Researcher: The target is a STAS domain-containing protein from Actinomadura, and the chain shown may be only one domain of it. The binder is a 73-residue minibinder.
Target sequence: MDDSLKLSTRYVDTALTIAVAGDLDFATAQQLLGCLDSVLAQLARQRSNGNGVGTVERLDIDTSGITFIDAYGLGVLVTLRNRARGHRLPLRLTAVPPAVHRLLTITGTRDQFLSGSENGRDARPRSLS
Starting binder: DNEDDFDDEFNKFIFKFIKKLKKLAKKKGKKASKKIKELIEKVLEKMKKRGNRETIAEISKILSKIIYILIKN

Predicted complex (target, then binder):
């Protein structure tokens, strides 16, 4: 199991996407936690200064490159969601590969991240009251 | 400081996760269920000592063995 994890970020429409490739486990998970915390801090500063992107409405974790995930990696994903929620940003997993899907399914955490269709918005309007 | 907060969050996650693992283990054969229960006891013992990063790494390895048994069986 390599300790390499490749992370990249991009702003697409109203989502800030963090793409994750490689193994997400105890050896690599701190890189993802650090990346998310940096992103959230940057967004919070931009909102406070009025200089920000202004329209980031959600965080997406593109998991298409994840080749392995263990129990620690799952705990990290839950923590990412909780921290994003503290900044009032929904967090979704996208392009979920079989290894991640199997972990989410067996552990019963699938609905936290894969609420039905990610393209379906019939239960939640875009604007918040 | 922030790492301590995450480790506390991970410990709470583990307790909730253990309840789910016990339920899932009941659906498996007798040998797999017994092995999963033994591994859960090891996790709980390590959690009582509330340790450093090495203890968390050990817990994570045991939990991943349990998941592997659940997937394979």
């Amino acid at each position: 199991m390599d300790d390499s994890l490749k992370l990249s970020t991009r702003y697409v429409d109203t989502a800030l996407t963090i793409a994750v490739a490689g193994d997400l486990d105890f050896a690599t998970a701190q890189q993802l936690l650090g990346c998310l915390d940096s992103v959230l801090a940057q967004l919070a500063r931009q909102r406070s200064n009025g200089n920000g992107v202004g329209t980031v409405e959600r965080l997406d974790i593109d998991t298409s490159g994840i080749t392995f995930i263990d129990a620690y990696g799952l705990g990290v994903l839950v923590t990412l969601r909780n921290r994003a929620r503290g900044h009032r940003l929904p967090l979704r997993l996208t392009a979920v590969p079989p290894a991640v899907h199997r972990l989410l399914t067996i552990t019963g955490t699938r609905d936290q991240f894969l609420s039905g269709s990610e393209n379906g918005r019939d239960a939640r309007p875009r604007s918040l009251s | 400081d922030n790492e301590d907060d995450f480790d506390d969050e991970f410990n709470k996650f583990i307790f909730k996760f253990i309840k789910k693992l016990k339920k899932l283990a009941k659906k498996k054969g007798k040998k797999a269920s017994k092995k999963i229960k033994e591994l859960i006891e090891k996790v709980l013992e390590k959690m009582k000592k509330r340790g450093n990063r090495e203890t968390i790494a050990e817990i994570s390895k045991i939990l991943s063995k349990i998941i592997y048994i659940l997937i394979k069986n």
Where on the target does this binder sit?

Modeller: It lays its helices 1 and 3 against a mostly greasy surface. On helix 1, the binder's Phe6, Phe10 and Phe13 line up along the target's Tyr72, Gly75, Val78 and Thr79, while Phe17 and Lys20 reach the target's Thr107 and Gly108. On helix 3, the binder's Arg53 and Ala57 meet the target's Phe26, and Ser64, Ile67 and Leu70 run past the target's Ala71, Leu103 and Ile106. No experiment stands behind any of this: the structures and the effects of the swaps are all computed.

Researcher: Then the starting design is the first reference. What about Ile67Arg + Leu70Met, both on helix 3?

Modeller: In the reference, the binder's Ile67 rests against the target's Ala71 and Leu103, and Leu70 touches the target's Ile106. The double mutant is far less likely to bind, by the model, so the reference stands. No reliable placement comes out for either new side chain. A likely reason is that Arg67 brings a positive charge to a greasy patch, though the pair doesn't show how much Met70 matters.

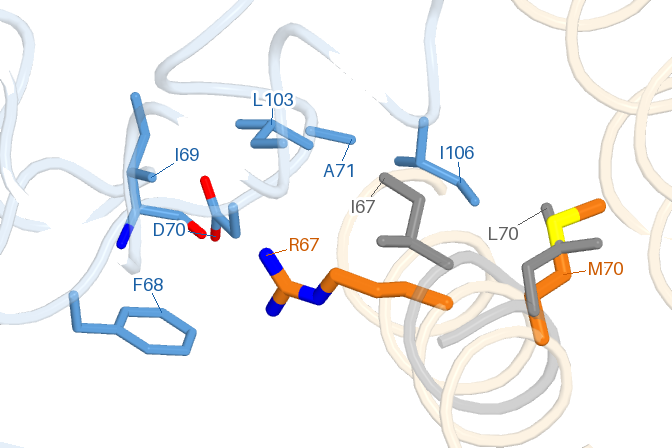
Ile67Arg + Leu70Met laid onto the reference's pose, with the old side chains in gray, the new ones in orange and the target's Phe68, Ile69, Asp70, Ala71, Leu103 and Ile106 in blue. These views use one predicted model apiece and draw its polar contacts as dashes; the text counts only contacts that most of the models share.

Researcher: Further up helix 3, what does Ser60Trp do?

Modeller: Ser60 is a small residue lying against the target's Tyr72. By the model, the Trp60 mutant is far less likely to bind, and the reference is unchanged. The prediction gives no dependable position for the new side chain. Tryptophan is much larger than serine, so a lack of room is the probable cause.

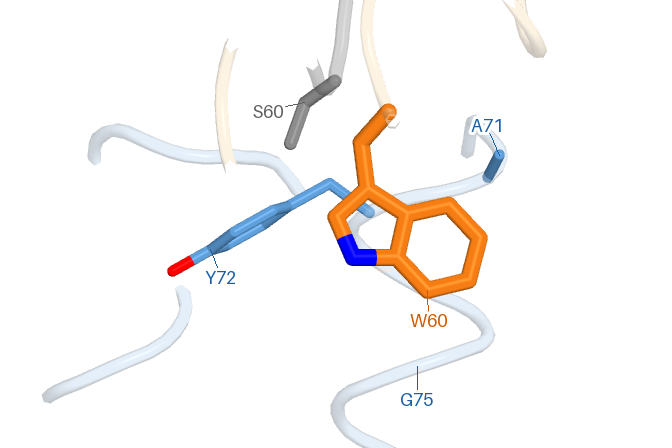
Close-up of Ser60Trp beside the target's Ala71, Tyr72 and Gly75.

Researcher: And Ser64Asn + Ile71Leu, on the same helix?

Modeller: The binder's Ser64 hydrogen-bonds to the backbone of the target's Ala71, while Ile71 has only slight contact with the target's Arg102. This mutant is more likely to bind, by the model, and becomes the reference with both swaps. Asn64 keeps the bond to Ala71's backbone and adds one to the target's Asp70; Leu71 now lies against Arg102 and Ile106. Asparagine's longer, polar side chain probably helps it reach Asp70, but the two swaps' shares can't be separated.

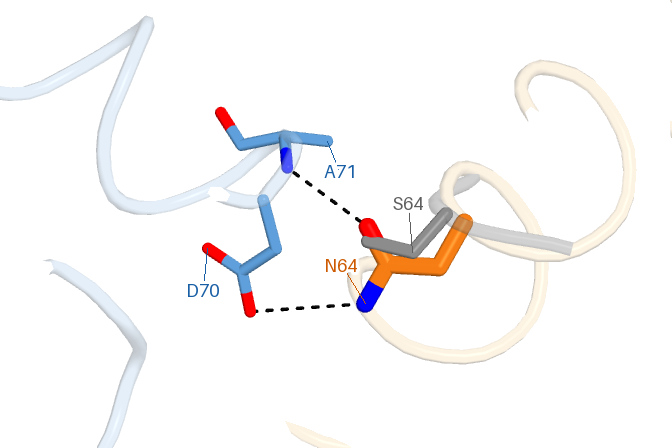
Close-up of Ser64Asn beside the target's Asp70 and Ala71.

Researcher: Back on helix 1, what follows from Lys20Asn?

Modeller: Lys20 stretches along the target's Thr107 and Gly108. With asparagine there, the model makes the design less likely to bind, so Lys20 stays. Asn20 hydrogen-bonds to the backbone of Thr107 but no longer lies along Gly108. The shorter side chain probably covers less of this edge, and the new bond doesn't seem to make up for it.

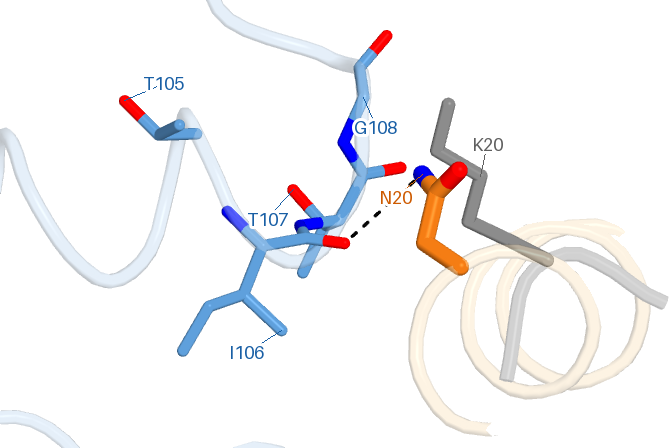
Close-up of Lys20Asn beside the target's Thr105, Ile106, Thr107 and Gly108.

Researcher: Next is Phe13Tyr + Leu24Phe, both on helix 1.

Modeller: Phe13 is in the middle of the helix 1 contact, against the target's Leu74, Gly75 and Val78. Leu24 only grazes the target's Ile106. The model rates this mutant far less likely to bind, and the reference holds. Neither new side chain gets a trustworthy position. Both swaps add size, which may be hard to fit, but the pair leaves open which one does the harm.

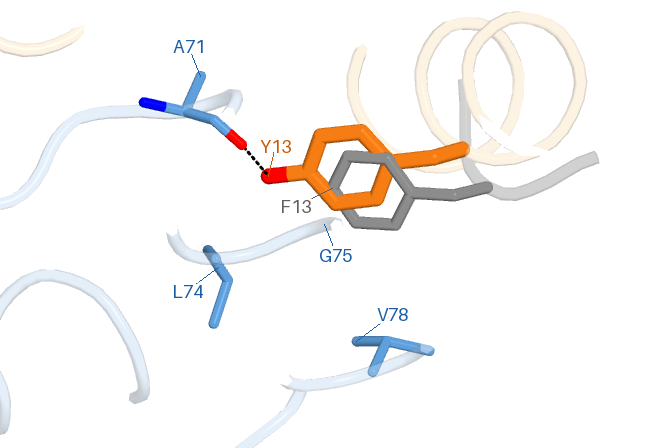
Close-up of Phe13Tyr beside the target's Ala71, Leu74, Gly75 and Val78.

Researcher: What if Lys20Asn is paired with Leu70Phe?

Modeller: Lys20 still lies along the target's Thr107 and Gly108, and Leu70 touches the target's Ile106. By the model, the pair is less likely to bind, and neither swap is kept. Asn20 now hydrogen-bonds to the backbone of the target's Thr105, while Phe70 finds no lasting contact. Lys20Asn is already unfavorable alone, so the loss of lysine's length could account for much of this; what Phe70 adds is unclear.

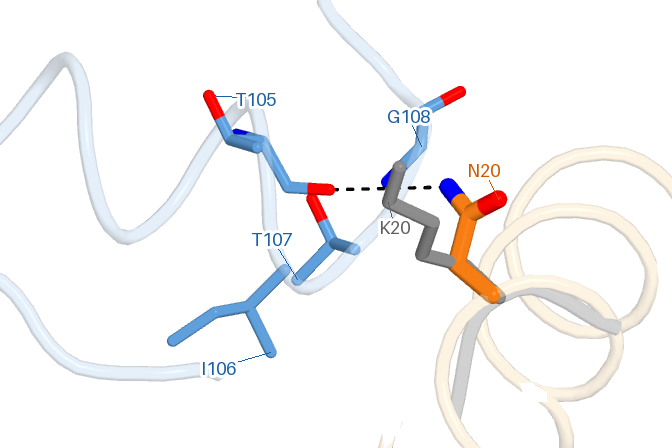
Close-up of Lys20Asn, with the old binder laid onto the new pose, beside the target's Thr105, Ile106, Thr107 and Gly108.

Researcher: Does position 13 accept a different greasy residue, as in Phe13Ile?

Modeller: The phenylalanine it replaces touches the target's Leu74, Gly75 and Val78. The Ile13 mutant is far less likely to bind, by the model, so Phe13 remains. The new side chain has no reliable placement. Isoleucine is hydrophobic but has no aromatic ring, so greasiness alone is probably not enough here.

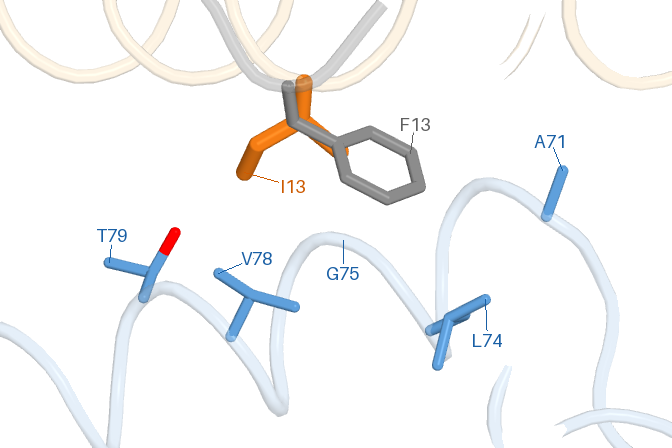
Close-up of Phe13Ile beside the target's Ala71, Leu74, Gly75, Val78 and Thr79.

Researcher: Glu9Ser + Arg53Met changes a charged residue on each helix. How does that come out?

Modeller: The binder's Glu9 forms a salt bridge with the target's Arg83 and touches Thr79. Arg53 lies on the target's Phe26, hydrogen-bonds to its backbone and also bonds to Tyr72. Losing both charges leaves a mutant far less likely to bind, by the model, and the reference keeps them. Neither replacement is placed with confidence. Serine and methionine can't form a salt bridge, and methionine can't replace arginine's hydrogen bonds, which probably matters; the pair doesn't say which loss is worse.

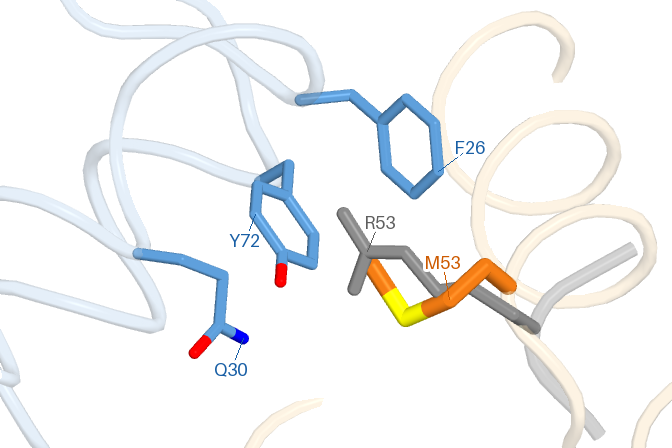
Close-up of Arg53Met beside the target's Phe26, Gln30 and Tyr72.

Researcher: And Arg53Ala + Ala57Leu?

Modeller: Arg53 has the same contacts with the target's Phe26 and Tyr72, and Ala57 sits against Phe26 one turn along. Again the model finds the mutant far less likely to bind, and the reference stays put. It can't settle where Ala53 or Leu57 goes. Alanine is too short and nonpolar to replace arginine's bonds, a plausible cause, though the bulkier Leu57 may share the blame.

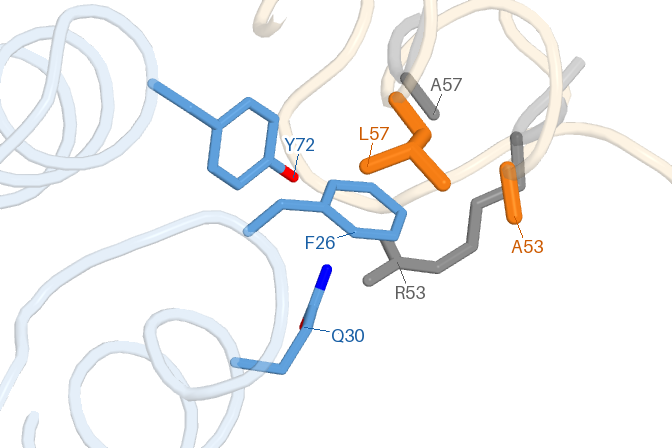
Close-up of Arg53Ala + Ala57Leu beside the target's Phe26, Gln30 and Tyr72.

Researcher: Now a swap on each helix: Phe17Trp + Ser60Asn.

Modeller: Phe17 touches the target's Thr107, and Ser60 has only faint contact with the target's Phe26 and Tyr72. The double mutant is more likely to bind, by the model, and is the new reference, carrying both swaps. Trp17 spreads over the target's Ala71, Leu74 and Thr107 and hydrogen-bonds to Thr107's backbone. Asn60 bonds to Asp70 and to the backbone of Tyr72, while Asn64 no longer rests against Asp70. Larger size at 17 and added polarity at 60 both look helpful, but the result belongs to the pair.

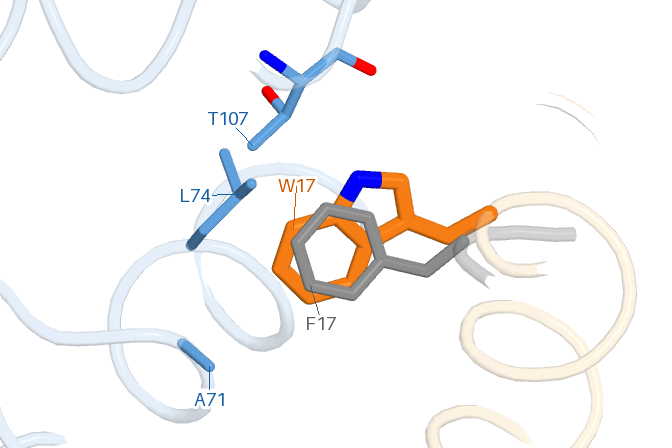
Close-up of Phe17Trp beside the target's Ala71, Leu74 and Thr107.

Researcher: What happens with a charge at position 10, Phe10Glu?

Modeller: Phe10 lies against the target's Tyr72 and Gly75. The model makes the Glu10 mutant far less likely to bind, and the reference is kept. No firm position emerges for the glutamate. A negative charge is probably a poor match for a spot filled by a greasy ring.

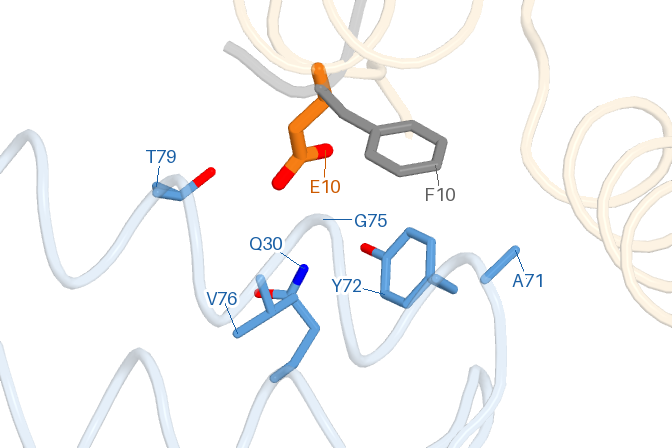
Close-up of Phe10Glu beside the target's Gln30, Ala71, Tyr72, Gly75, Val76 and Thr79.

Researcher: Then a smaller, uncharged residue there: Phe10Val?

Modeller: The starting point is the same phenylalanine against the target's Tyr72 and Gly75. Valine, too, gives a mutant far less likely to bind, by the model, so Phe10 stays. Val10 still touches Tyr72 but not Gly75. Nearby, the binder's Phe6 shifts toward the target's Gln30 and away from Gly75 and Thr79. Valine is probably too small to fill the space the ring leaves.

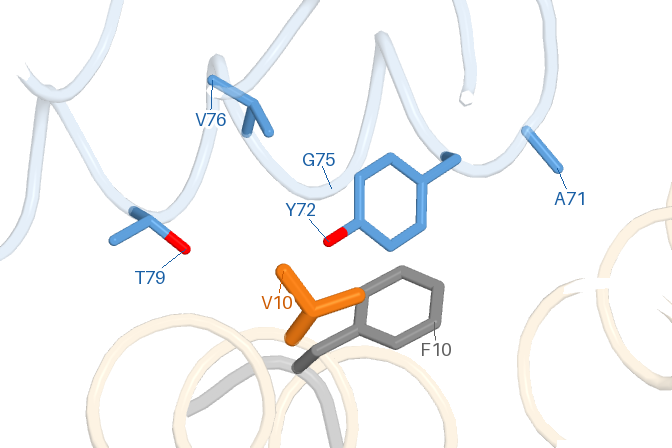
Close-up of Phe10Val beside the target's Ala71, Tyr72, Gly75, Val76 and Thr79.

Researcher: Position 67 again, this time Ile67Phe alone.

Modeller: Ile67 sits against the target's Ala71 and Leu103. The Phe67 mutant is more likely to bind, by the model, and this single swap joins the reference. Phe67 keeps both contacts and extends to the target's Ile106 and Thr107, and Trp17 now also meets Gly75 and Thr109. Some contacts are lost, including Lys20's bond to Gly108's backbone. The larger greasy ring probably covers this patch more fully.

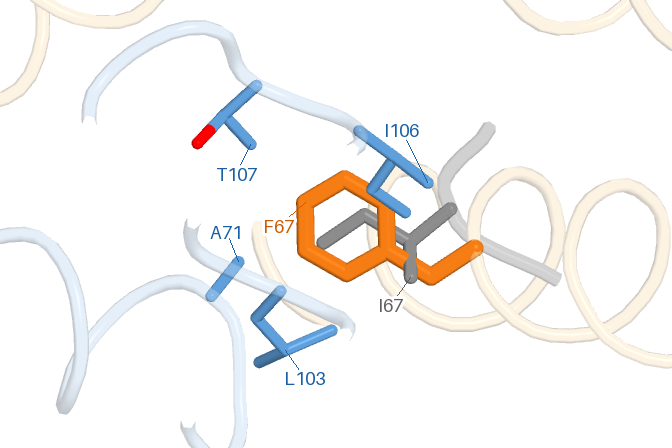
Close-up of Ile67Phe beside the target's Ala71, Leu103, Ile106 and Thr107.

Researcher: What does Glu9Leu do on its own?

Modeller: Glu9 holds its salt bridge with the target's Arg83. With leucine, the design is less likely to bind, by the model, and Glu9 is retained. Leu9 makes no lasting contact with the target. The lost negative charge opposite Arg83 is the likely reason.

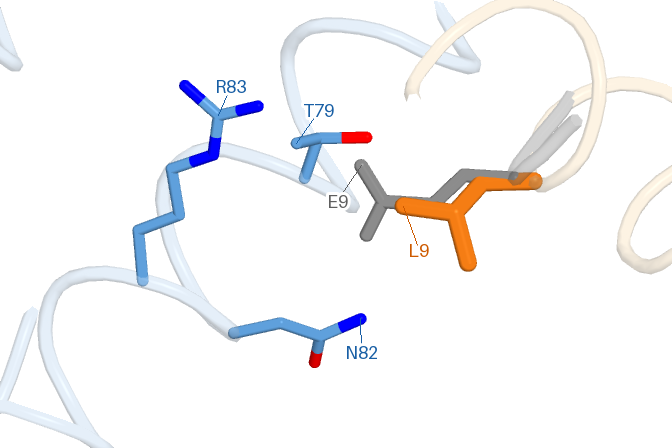
Close-up of Glu9Leu beside the target's Thr79, Asn82 and Arg83.

Researcher: And Asn60Pro?

Modeller: Asn60 hydrogen-bonds to the target's Asp70 and to the backbone of Tyr72. The model sees the Pro60 mutant as far less likely to bind, so the reference keeps asparagine. Pro60 only leans on Tyr72, and Arg53 loses its hydrogen bonds to Phe26's backbone and to Tyr72. Proline can't make asparagine's side-chain bonds, which probably explains part of the loss.

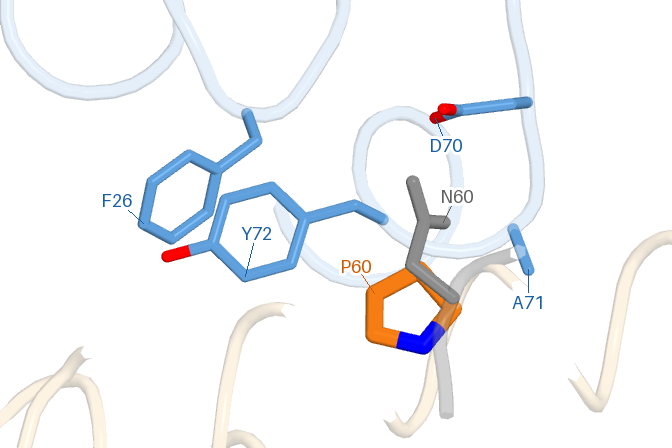
Close-up of Asn60Pro beside the target's Phe26, Asp70, Ala71 and Tyr72.

Researcher: Next, Ala57Pro + Phe67Ile, which returns position 67 to its earlier residue.

Modeller: Ala57 rests on the target's Phe26, and Phe67 covers the target's Ala71, Leu103, Ile106 and Thr107. The mutant is far less likely to bind, by the model, and neither swap is adopted. Pro57 still touches Phe26, while Ile67 loses Ile106. Going from isoleucine to phenylalanine at 67 gave a more modest gain, so Pro57 probably does harm too, perhaps because proline tends to disrupt helices.

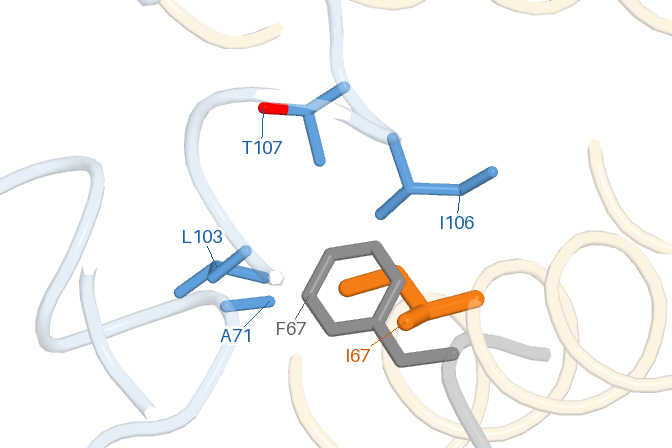
Close-up of Phe67Ile beside the target's Ala71, Leu103, Ile106 and Thr107.

Researcher: How about Trp17Phe + Asn60Lys?

Modeller: Trp17 spans the target's Ala71, Leu74, Gly75, Thr107 and Thr109, and Asn60 bonds to Asp70 and to Tyr72's backbone. Together the swaps leave a mutant far less likely to bind, by the model, and the reference is unchanged. Neither new side chain is placed dependably. Phenylalanine is smaller than tryptophan and probably covers less, but Lys60's part can't be separated out.

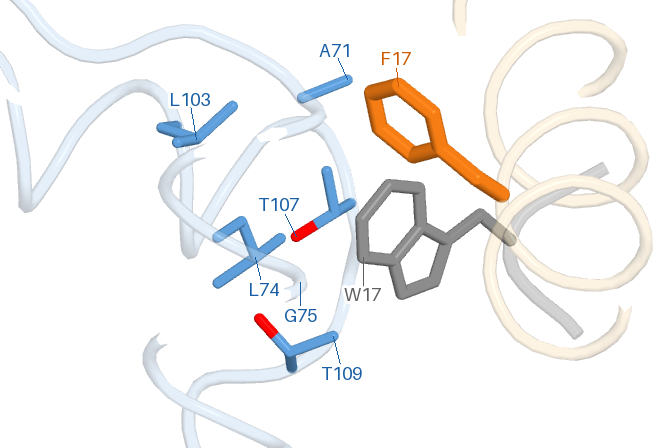
Close-up of Trp17Phe beside the target's Ala71, Leu74, Gly75, Leu103, Thr107 and Thr109.

Researcher: And Phe13Tyr + Phe67Tyr, a hydroxyl added to each ring?

Modeller: Phe13 touches the target's Gly75, Val78 and Thr79; Phe67 covers Ala71, Leu103, Ile106 and Thr107. The model puts this mutant far less likely to bind, and both phenylalanines stay. Tyr13 gains hydrogen bonds to the target's Thr79 and Asn82, while Tyr67 gives up Ala71 and Thr107. The new bonds at 13 make the size of the drop hard to explain from contacts alone.

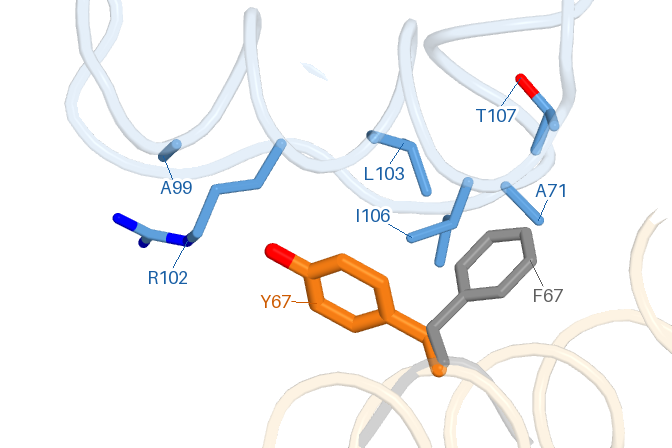
Close-up of Phe67Tyr beside the target's Ala71, Ala99, Arg102, Leu103, Ile106 and Thr107.

Researcher: Which design comes out on top overall?

Modeller: The reference carrying Phe17Trp + Ser60Asn + Ser64Asn + Ile67Phe + Ile71Leu. By the model, it is far more likely to bind than the starting design.
Final binder: DNEDDFDDEFNKFIFKWIKKLKKLAKKKGKKASKKIKELIEKVLEKMKKRGNRETIAEINKILNKIFYILLKN

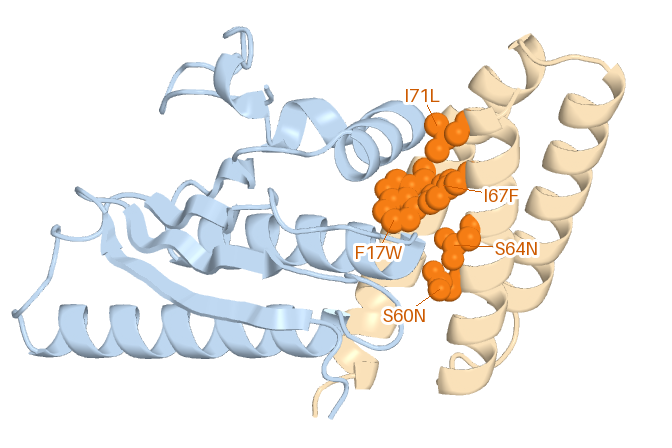
The whole final complex, with the target in pale blue, the binder in pale orange and the side chains that differ from the start as orange spheres.

Researcher: So what does this target want from a binder?

Modeller: The predictions favor aromatic side chains along helix 1. Phe10 and Phe13 face the target's Gly75 and its neighbors. Glutamate or valine at 10, or isoleucine at 13, is strongly disfavored, and tyrosine at 13 fares badly in both pairs that include it. Trp17 looks better than phenylalanine, though it was always swapped together with position 60.

Around that greasy center, the predictions favor matched polar groups. Glu9 suits the target's Arg83, and Lys20 does better than asparagine beside Thr107. Arg53 appears valuable at Phe26 and Tyr72, although both of its replacements came with another swap.

On helix 3, asparagine at 60 and 64 suits the edge formed by the target's Asp70, Ala71 and Tyr72, with the caveat that each arrived with a partner. Position 60 should avoid tryptophan and proline. Position 67 wants a large greasy ring: phenylalanine beats isoleucine in a clean comparison, while arginine and tyrosine do poorly in pairs. Leu71 fits beside Arg102 and Ile106, but its own contribution is unresolved. At 57, small alanine is the safer choice, since leucine and proline both appear only in unfavorable pairs.